A phenylalanine on a surface loop, with an aspartate beside it and helices on either side, marks this site on a Bacillus protein annotated as group-specific protein. The binder is a 115-residue nanobody, numbered sequentially rather than by an antibody scheme. All structures and binding effects here are model predictions, and experiments might show something different.

Target sequence: MSKNANVLLSQIEIVIEITKNKQKEKEDPFYEDLLKRLNRLANYLQSNDYTNDGLESRRIKGAVRAYTDTGLVKSFDDPLLIELDKLETMLNEN

Starting nanobody: EVQLVESGGGLVQTGDSLRLSCAASGSTISRYVSAWFRQAPGKQRELVARVLIRGTINYADFAKVRFTISRDTAKQTVYLQMSSLRPEDTAVYYCAVGRSGVHYWGQGTQVTVSS

Predicted structure:
């Protein structure tokens, strides 16, 4: 696993943990779908054959915007917003 | 401790534009989520726009078309450009920064839009 894949995987795990905590607090299809996408991306990054094209097709692009549209955001500094934005930025910098 | 000072409010007419500024102490802008809120008389304080730590911007639905948030990290300043102002935009506008539940607020600047 490359150094970039390790850094991405670490950030994915942070976002997964926060999302699980939010789902425990209030069940919502948004969190369930986000967890599925994050797990799929993590599994892909752990594969021996991942490619930049494969990463692009598995991006969680627009997830920050989607989250803010849900009405689930409790505060302007919501930790899921912050860490999801960090992950999206890291994926864009590939 | 973070200090925030808003400026640029005032009395304007419907259709006018106005630019609000929020000067932050220290190296605040790159470390915190920055936001503008407003509170109209008798209403709850509501988010207008935010800039996430890495620069991603989100707007409330009412602000998406007419307002623009921006920041200048060198000047440690957050801006709110308001266009096509309406009487319903009359409110005290507050600058805020936050991270991990720690929030700092400015004193607010009054914006009054007359018919």
């Amino acid at each position: 696993m490359s150094k970039n894949a390790n850094v991405l995987l670490s950030q994915i795990e942070i976002v997964i943990e926060i999302t699980k905590n939010k789902q425990k607090e209030k069940e919502d299809p948004f969190y369930e779908d986000l967890l599925k996408r994050l797990n799929r991306l993590a599994n892909y990054l752990q594969s021996n054959d991942y490619t930049n094209d494969g990463l692009e097709s598995r991006r969680i692009k627009g997830a920050v915007r989607a989250y803010t549209d849900t009405g689930l955001v409790k505060s302007f500094d919501d930790p899921l917003l912050i860490e999801l934005d960090k992950l999206e930025t890291m994926l864009n910098e590939n | 401790e973070v200090q925030l000072v808003e400026s640029g409010g005032g009395l304007v007419q419907t259709g006018d534009s106005l630019r609000l500024s929020c000067a932050a102490s220290g190296s605040t802008i790159s470390r915190y989520v920055s936001a503008w809120f407003r509170q109209a008389p008798g209403k709850q304080r509501e988010l207008v726009a935010r800039v996430l730590i890495r620069g991603t911007i989100n707007y409330a639905d009412f602000a998406k078309v007419r307002f623009t948030i921006s920041r200048d990290t060198a000047k440690q300043t957050v801006y709110l450009q308001m266009s096509s102002l309406r009487p319903e935009d009359t409110a005290v506008y507050y600058c805020a920064v936050g991270r991990s539940g720690v929030h700092y607020w400015g004193q607010g600047t009054q914006v009054t839009v007359s018919s």

That phenylalanine is the target's F76, and the nanobody's V33, A35, F37, A96 and H103 gather around it. CDR3 hydrogen-bonds to the neighbouring D77, while CDR2 lies along the target helix bearing L81, I82, D85, K86 and T89. Every change below is in the nanobody.

Q: What happens when the starting design takes I57T in CDR2 and H103Q in CDR3?

A: It ranks better and becomes the running best, carrying both changes forward. Position 57 has no lasting contact with the target before or after. H103 packs against the target's F76 and D77 and hydrogen-bonds to D77; glutamine keeps all this and adds a hydrogen bond to S75. The nanobody's S100 also gains a backbone-to-backbone bond with D77. A flexible amide plausibly suits this polar loop, though the two changes share the credit.

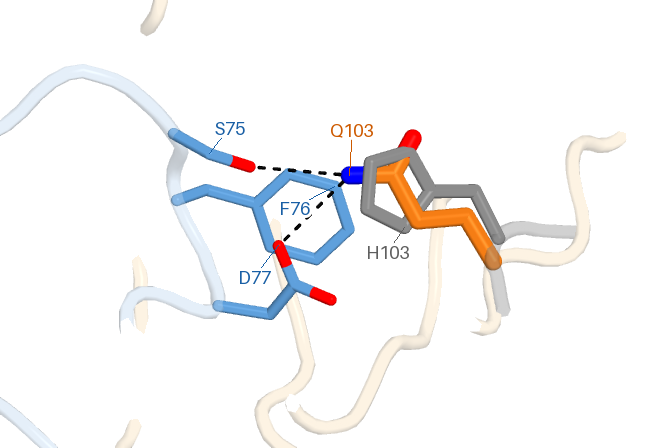
H103Q beside the target's S75, F76 and D77, with the old side chain gray, the new one orange and target residues blue. These views use one predicted model apiece and draw its polar contacts as dashes; the text follows the consensus of the predictions, so the two can differ.

Q: How do R54Y in CDR2 and S100F in CDR3 fare?

A: The design ranks far lower, and the model finds no convincing way to dock it. In the running best, R54 rests on the target's K86 and S100 makes backbone hydrogen bonds with D77. A bulky ring at 100 may disturb that close approach, but this pair alone cannot establish the cause.

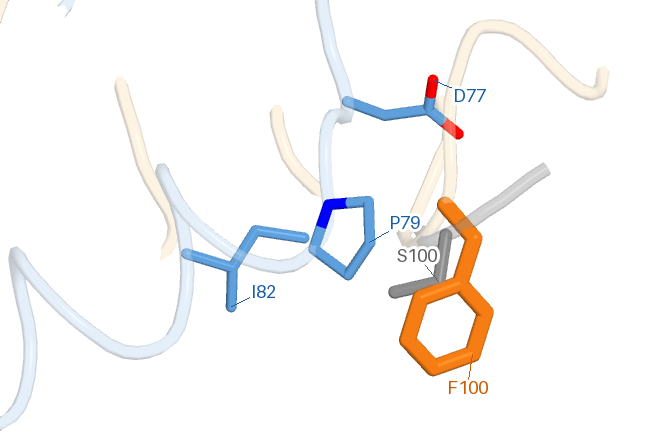
S100F overlaid on the earlier design's pose, near the target's D77, P79 and I82.

Q: What about V33I in CDR1 with V102A in CDR3?

A: Predicted affinity is lower. Isoleucine packs against the target's F76, D77 and I82 just as valine does, and position 102 only grazes D77 in either form. The contacts do not explain the drop.

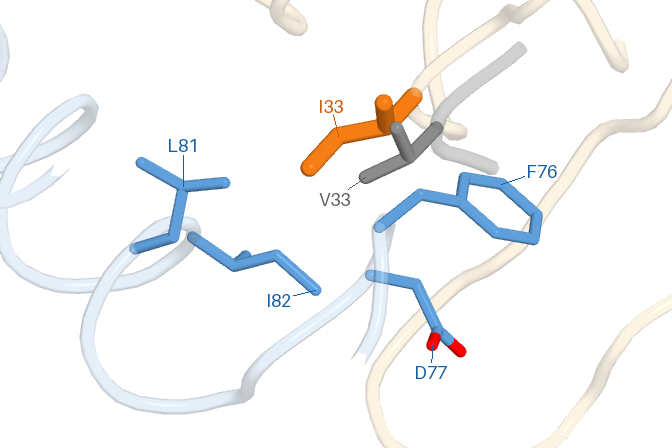
V33I among the target's F76, D77, L81 and I82.

Q: Suppose V33Y is paired with R99K in CDR3?

A: This design is predicted to bind much more weakly, and its placement becomes uncertain. R99 holds the target's D77 through a backbone hydrogen bond, which lysine could in principle keep while preserving the charge. Tyrosine is far larger than the valine nestled against F76, D77 and I82, so crowding at 33 seems the likelier problem.

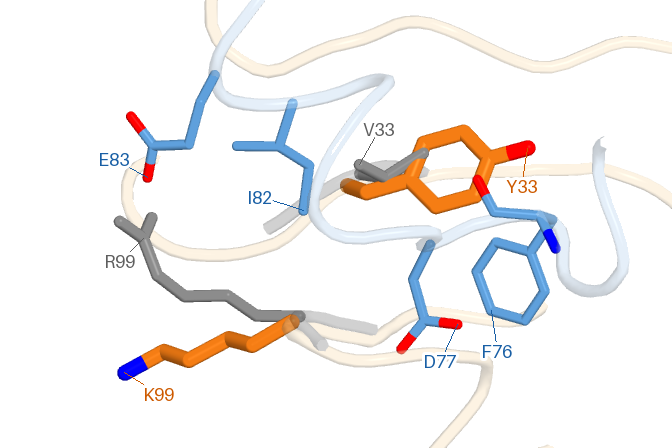
V33Y and R99K set on the earlier design's pose, with the target's F76, D77, I82 and E83.

Q: Where do A35R in CDR1 and L52A in CDR2 leave the design?

A: It ranks far worse, with no reliable pose. Arginine puts a long, charged side chain where a methyl group meets the target's F76. Alanine at 52 removes most of the leucine that lies on L81 and D85. Overfilling one spot or hollowing out the other could each account for the result.

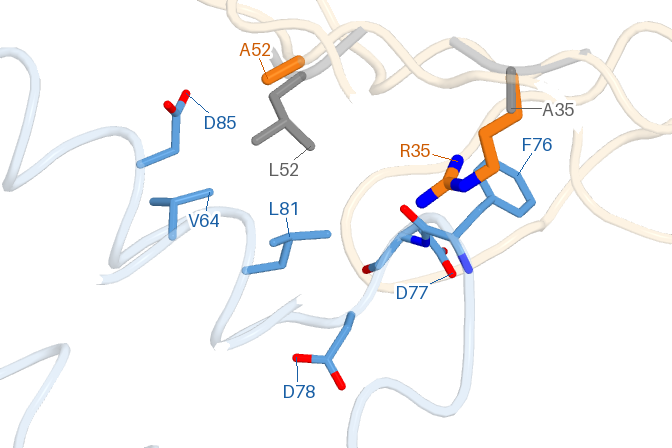
L52A and A35R placed on the earlier design's pose, near the target's F76, L81 and D85.

Q: What comes of R54Y together with V102Q?

A: Predicted affinity is higher, and both changes enter the running best. Where R54 packs only on the target's K86, Y54 lies across D85, K86 and T89 and makes a backbone hydrogen bond to D85. A neutral ring can plausibly cover this helix without setting a positive charge beside the lysine. Q102 merely brushes D77, as valine does, so the contacts point to tyrosine without isolating it. They also make S100F the main suspect in the earlier pairing with R54Y.

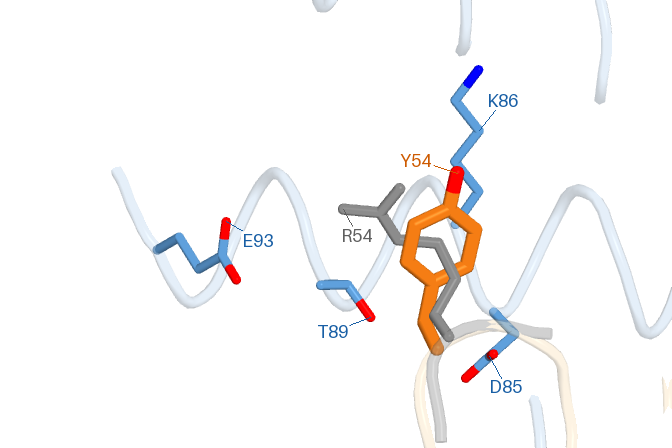
R54Y alongside the target's D85, K86, T89 and E93.

Q: How does the nanobody respond to A35N and to G101Y in CDR3?

A: It underperforms badly in silico, and no binding arrangement stands out. Asparagine brings a larger, polar group to the spot where A35 touches the target's F76. G101 makes a backbone hydrogen bond to D77, and glycine can adopt bends that other residues resist. Either change may be responsible.

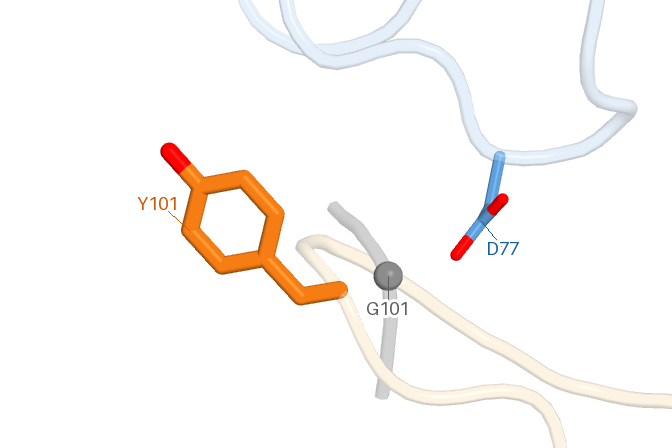
G101Y superimposed on the earlier design's pose, next to the target's D77.

Q: And I53P in CDR2 with G98D in CDR3?

A: The ranking falls steeply, and the model cannot place the nanobody with confidence. I53 packs on the target's I82, and proline would both shorten that side chain and constrain the loop. G98 lies just within reach of F76 and D77, so aspartate there would bring bulk and a negative charge close to another one.

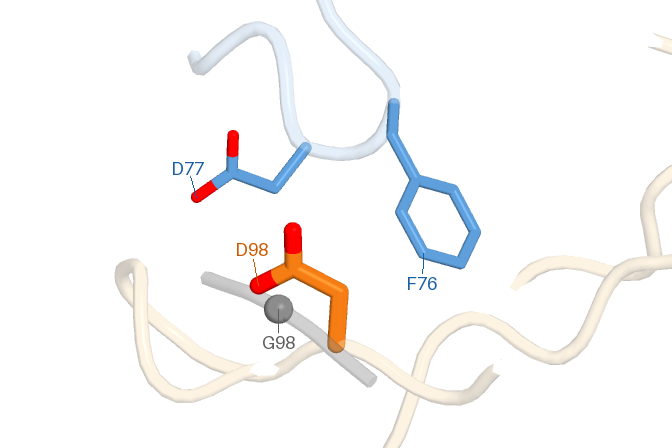
G98D near the target's F76 and D77.

Q: What is the effect of T56I in CDR2 plus G101N?

A: Much weaker binding is predicted, although the design still docks. T56 hydrogen-bonds to the target's D85; isoleucine has no hydroxyl to offer and leans on V64 instead. N101 keeps the backbone bond to D77. Losing a partner for D85 is the visible cost, though replacing glycine may also strain CDR3.

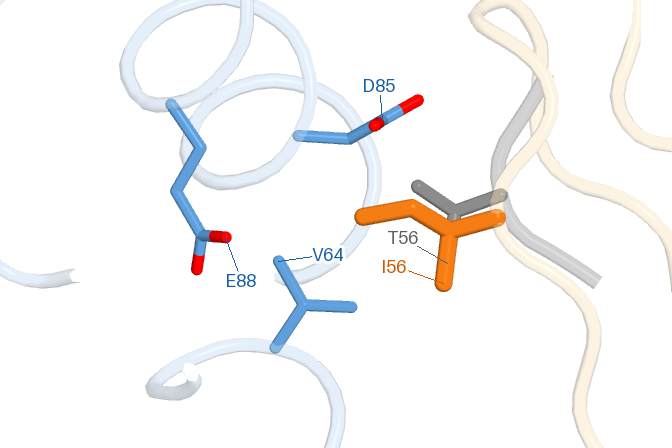
T56I with the target's V64, D85 and E88.

Q: What if L52A is combined with A35P?

A: This design ranks far lower and has no dependable pose. Alanine again gives up the leucine's reach toward the target's L81 and D85. Proline at 35 removes a backbone hydrogen-bond donor and may distort the strand facing F76. Since L52A appears only alongside a change at 35, its own cost remains unknown.

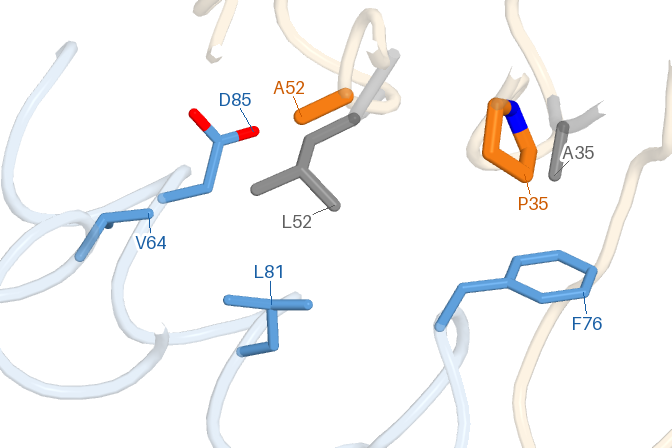
L52A and A35P near the target's V64, F76, L81 and D85.

Q: How do Y54R and T56S, both in CDR2, compare with the running best?

A: They rank worse. Serine preserves the hydrogen bond from 56 to the target's D85. Arginine touches K86 and T89 but loses the tyrosine's packing and backbone bond at D85. Because Q102 is still present, this supports a real contribution from Y54, although the methyl group lost at 56 could matter too.

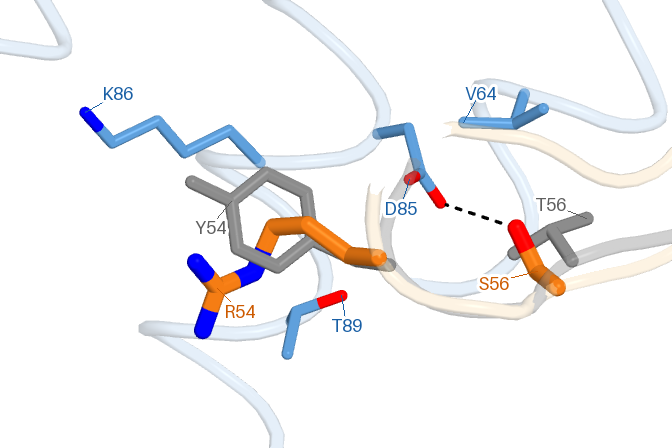
Y54R and T56S facing the target's V64, D85, K86 and T89.

Q: What does L52I do in company with G98D?

A: Predicted affinity is far lower, and the docking is unresolved. Isoleucine is as hydrophobic as the leucine lying on the target's L81 and D85, but it branches closer to the backbone. G98D is the more drastic change, and both designs carrying it lose their pose, consistent with repulsion from D77 or a lack of room.

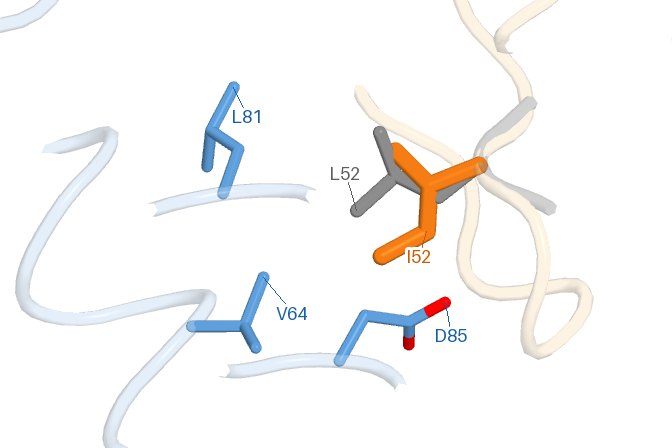
L52I laid over the earlier design's pose, beside the target's V64, L81 and D85.

Q: What follows from R50A and T56N in CDR2?

A: The design ranks about level with the running best, and neither change is kept. Alanine gives up R50's hydrogen bond to the backbone of the target's F76 and its packing on F76 and L81. N56 keeps a hydrogen bond to D85, adds a backbone bond to it and touches V64, while the nanobody's I53 gains its own backbone bond to D85. These gains may offset the loss, or R50 may matter less than its contacts suggest.

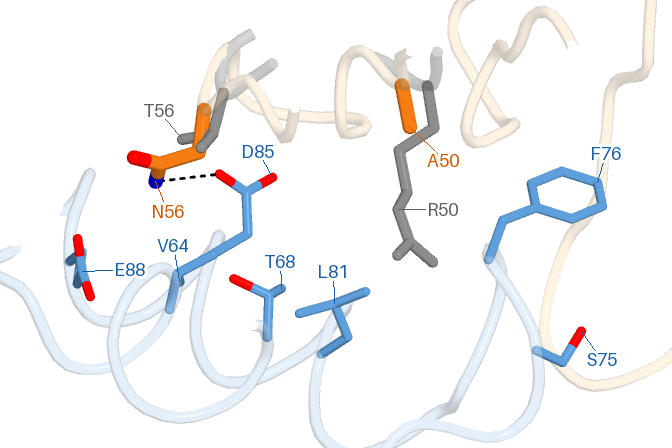
T56N and R50A with the target's V64, F76, L81 and D85.

Q: How about V33T with V97P in CDR3?

A: The design underperforms by a wide margin in silico, without settling into a clear pose. Threonine is close to valine in size but brings a hydroxyl to the contact with the target's F76 and I82. V97 hardly reaches F76, so any harm from proline probably comes through reshaping the base of CDR3.

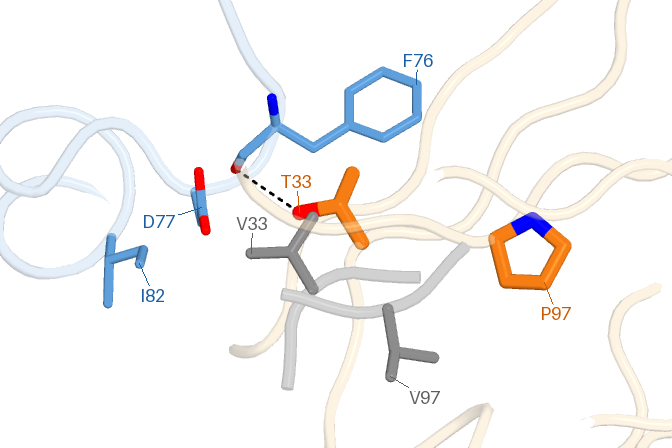
V33T and V97P near the target's F76, D77 and I82.

Q: What do V33F and L52D produce?

A: The nanobody is predicted to bind far more weakly, and its position on the target is unclear. Phenylalanine, like tyrosine, may be too large for valine's place against the target's F76, D77 and I82. Aspartate at 52 swaps a hydrophobic contact with L81 for a negative charge beside D85. Either could be enough.

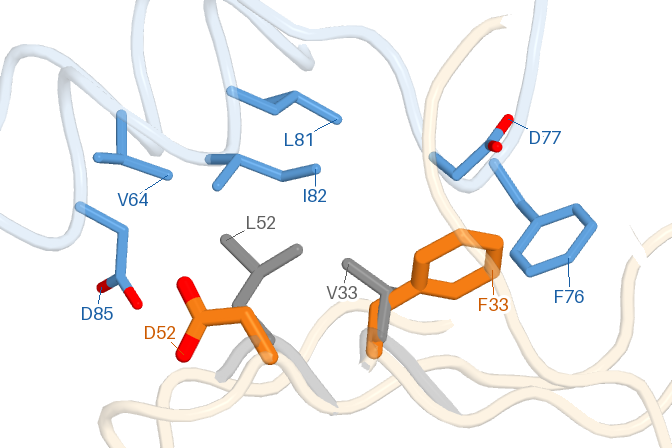
V33F and L52D mapped onto the earlier design's pose, with the target's F76, L81, I82 and D85.

Q: What happens with L52I and Y54N?

A: The design ranks far worse, though it keeps a pose. I52 still packs on the target's L81 and D85, which suggests that G98D causes the lost pose in their earlier pairing. N54 only skims D85 and T89, losing the backbone bond and the contact with K86. The missing ring is the clearest explanation, but a cost from isoleucine cannot be excluded.

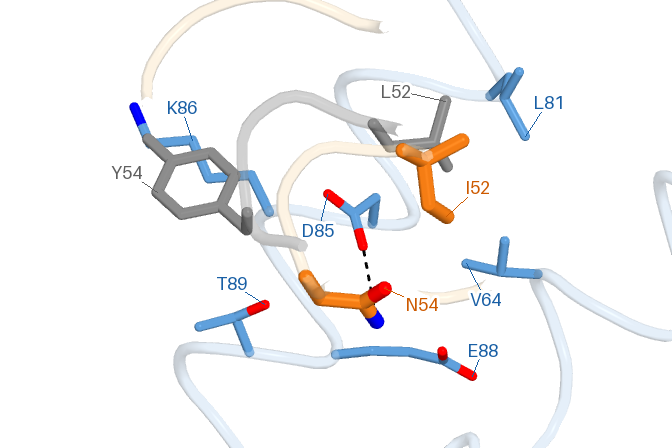
Y54N and L52I along the target's L81, D85, K86 and T89.

The best design overall carries R54Y, I57T, V102Q and H103Q. It ranks far better than the start, and its predicted interface is moderately confident.

Final nanobody: EVQLVESGGGLVQTGDSLRLSCAASGSTISRYVSAWFRQAPGKQRELVARVLIYGTTNYADFAKVRFTISRDTAKQTVYLQMSSLRPEDTAVYYCAVGRSGQQYWGQGTQVTVSS

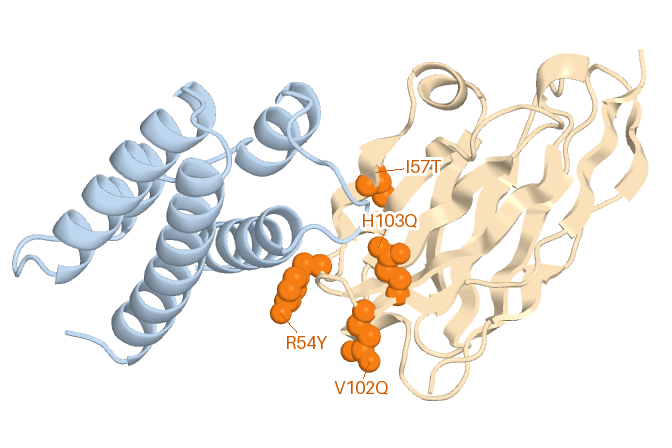
The final complex, with the target pale blue, the binder pale orange and side chains that differ from the start as orange spheres.

So what does this target want? Around its F76, the predictions favor a compact, nonpolar lining: valine at nanobody position 33 and alanine at 35, with F37 and A96 alongside. At its S75 and D77, they favor glutamine at 103 and a closely fitting CDR3 backbone, with S100 and the glycines at 98 and 101 retained. Along its helix, they favor hydrophobic L52 and I53 against L81 and I82, tyrosine at 54 across D85, K86 and T89, and a hydrogen-bond donor at 56 for D85.

The predictions disfavor extra bulk or polarity at 33 and 35, rings at 100 and 101, acidic side chains near the target's D77 or D85, and prolines at 35, 53 or 97. Since every design combines changes, these preferences are inferences from the overall pattern.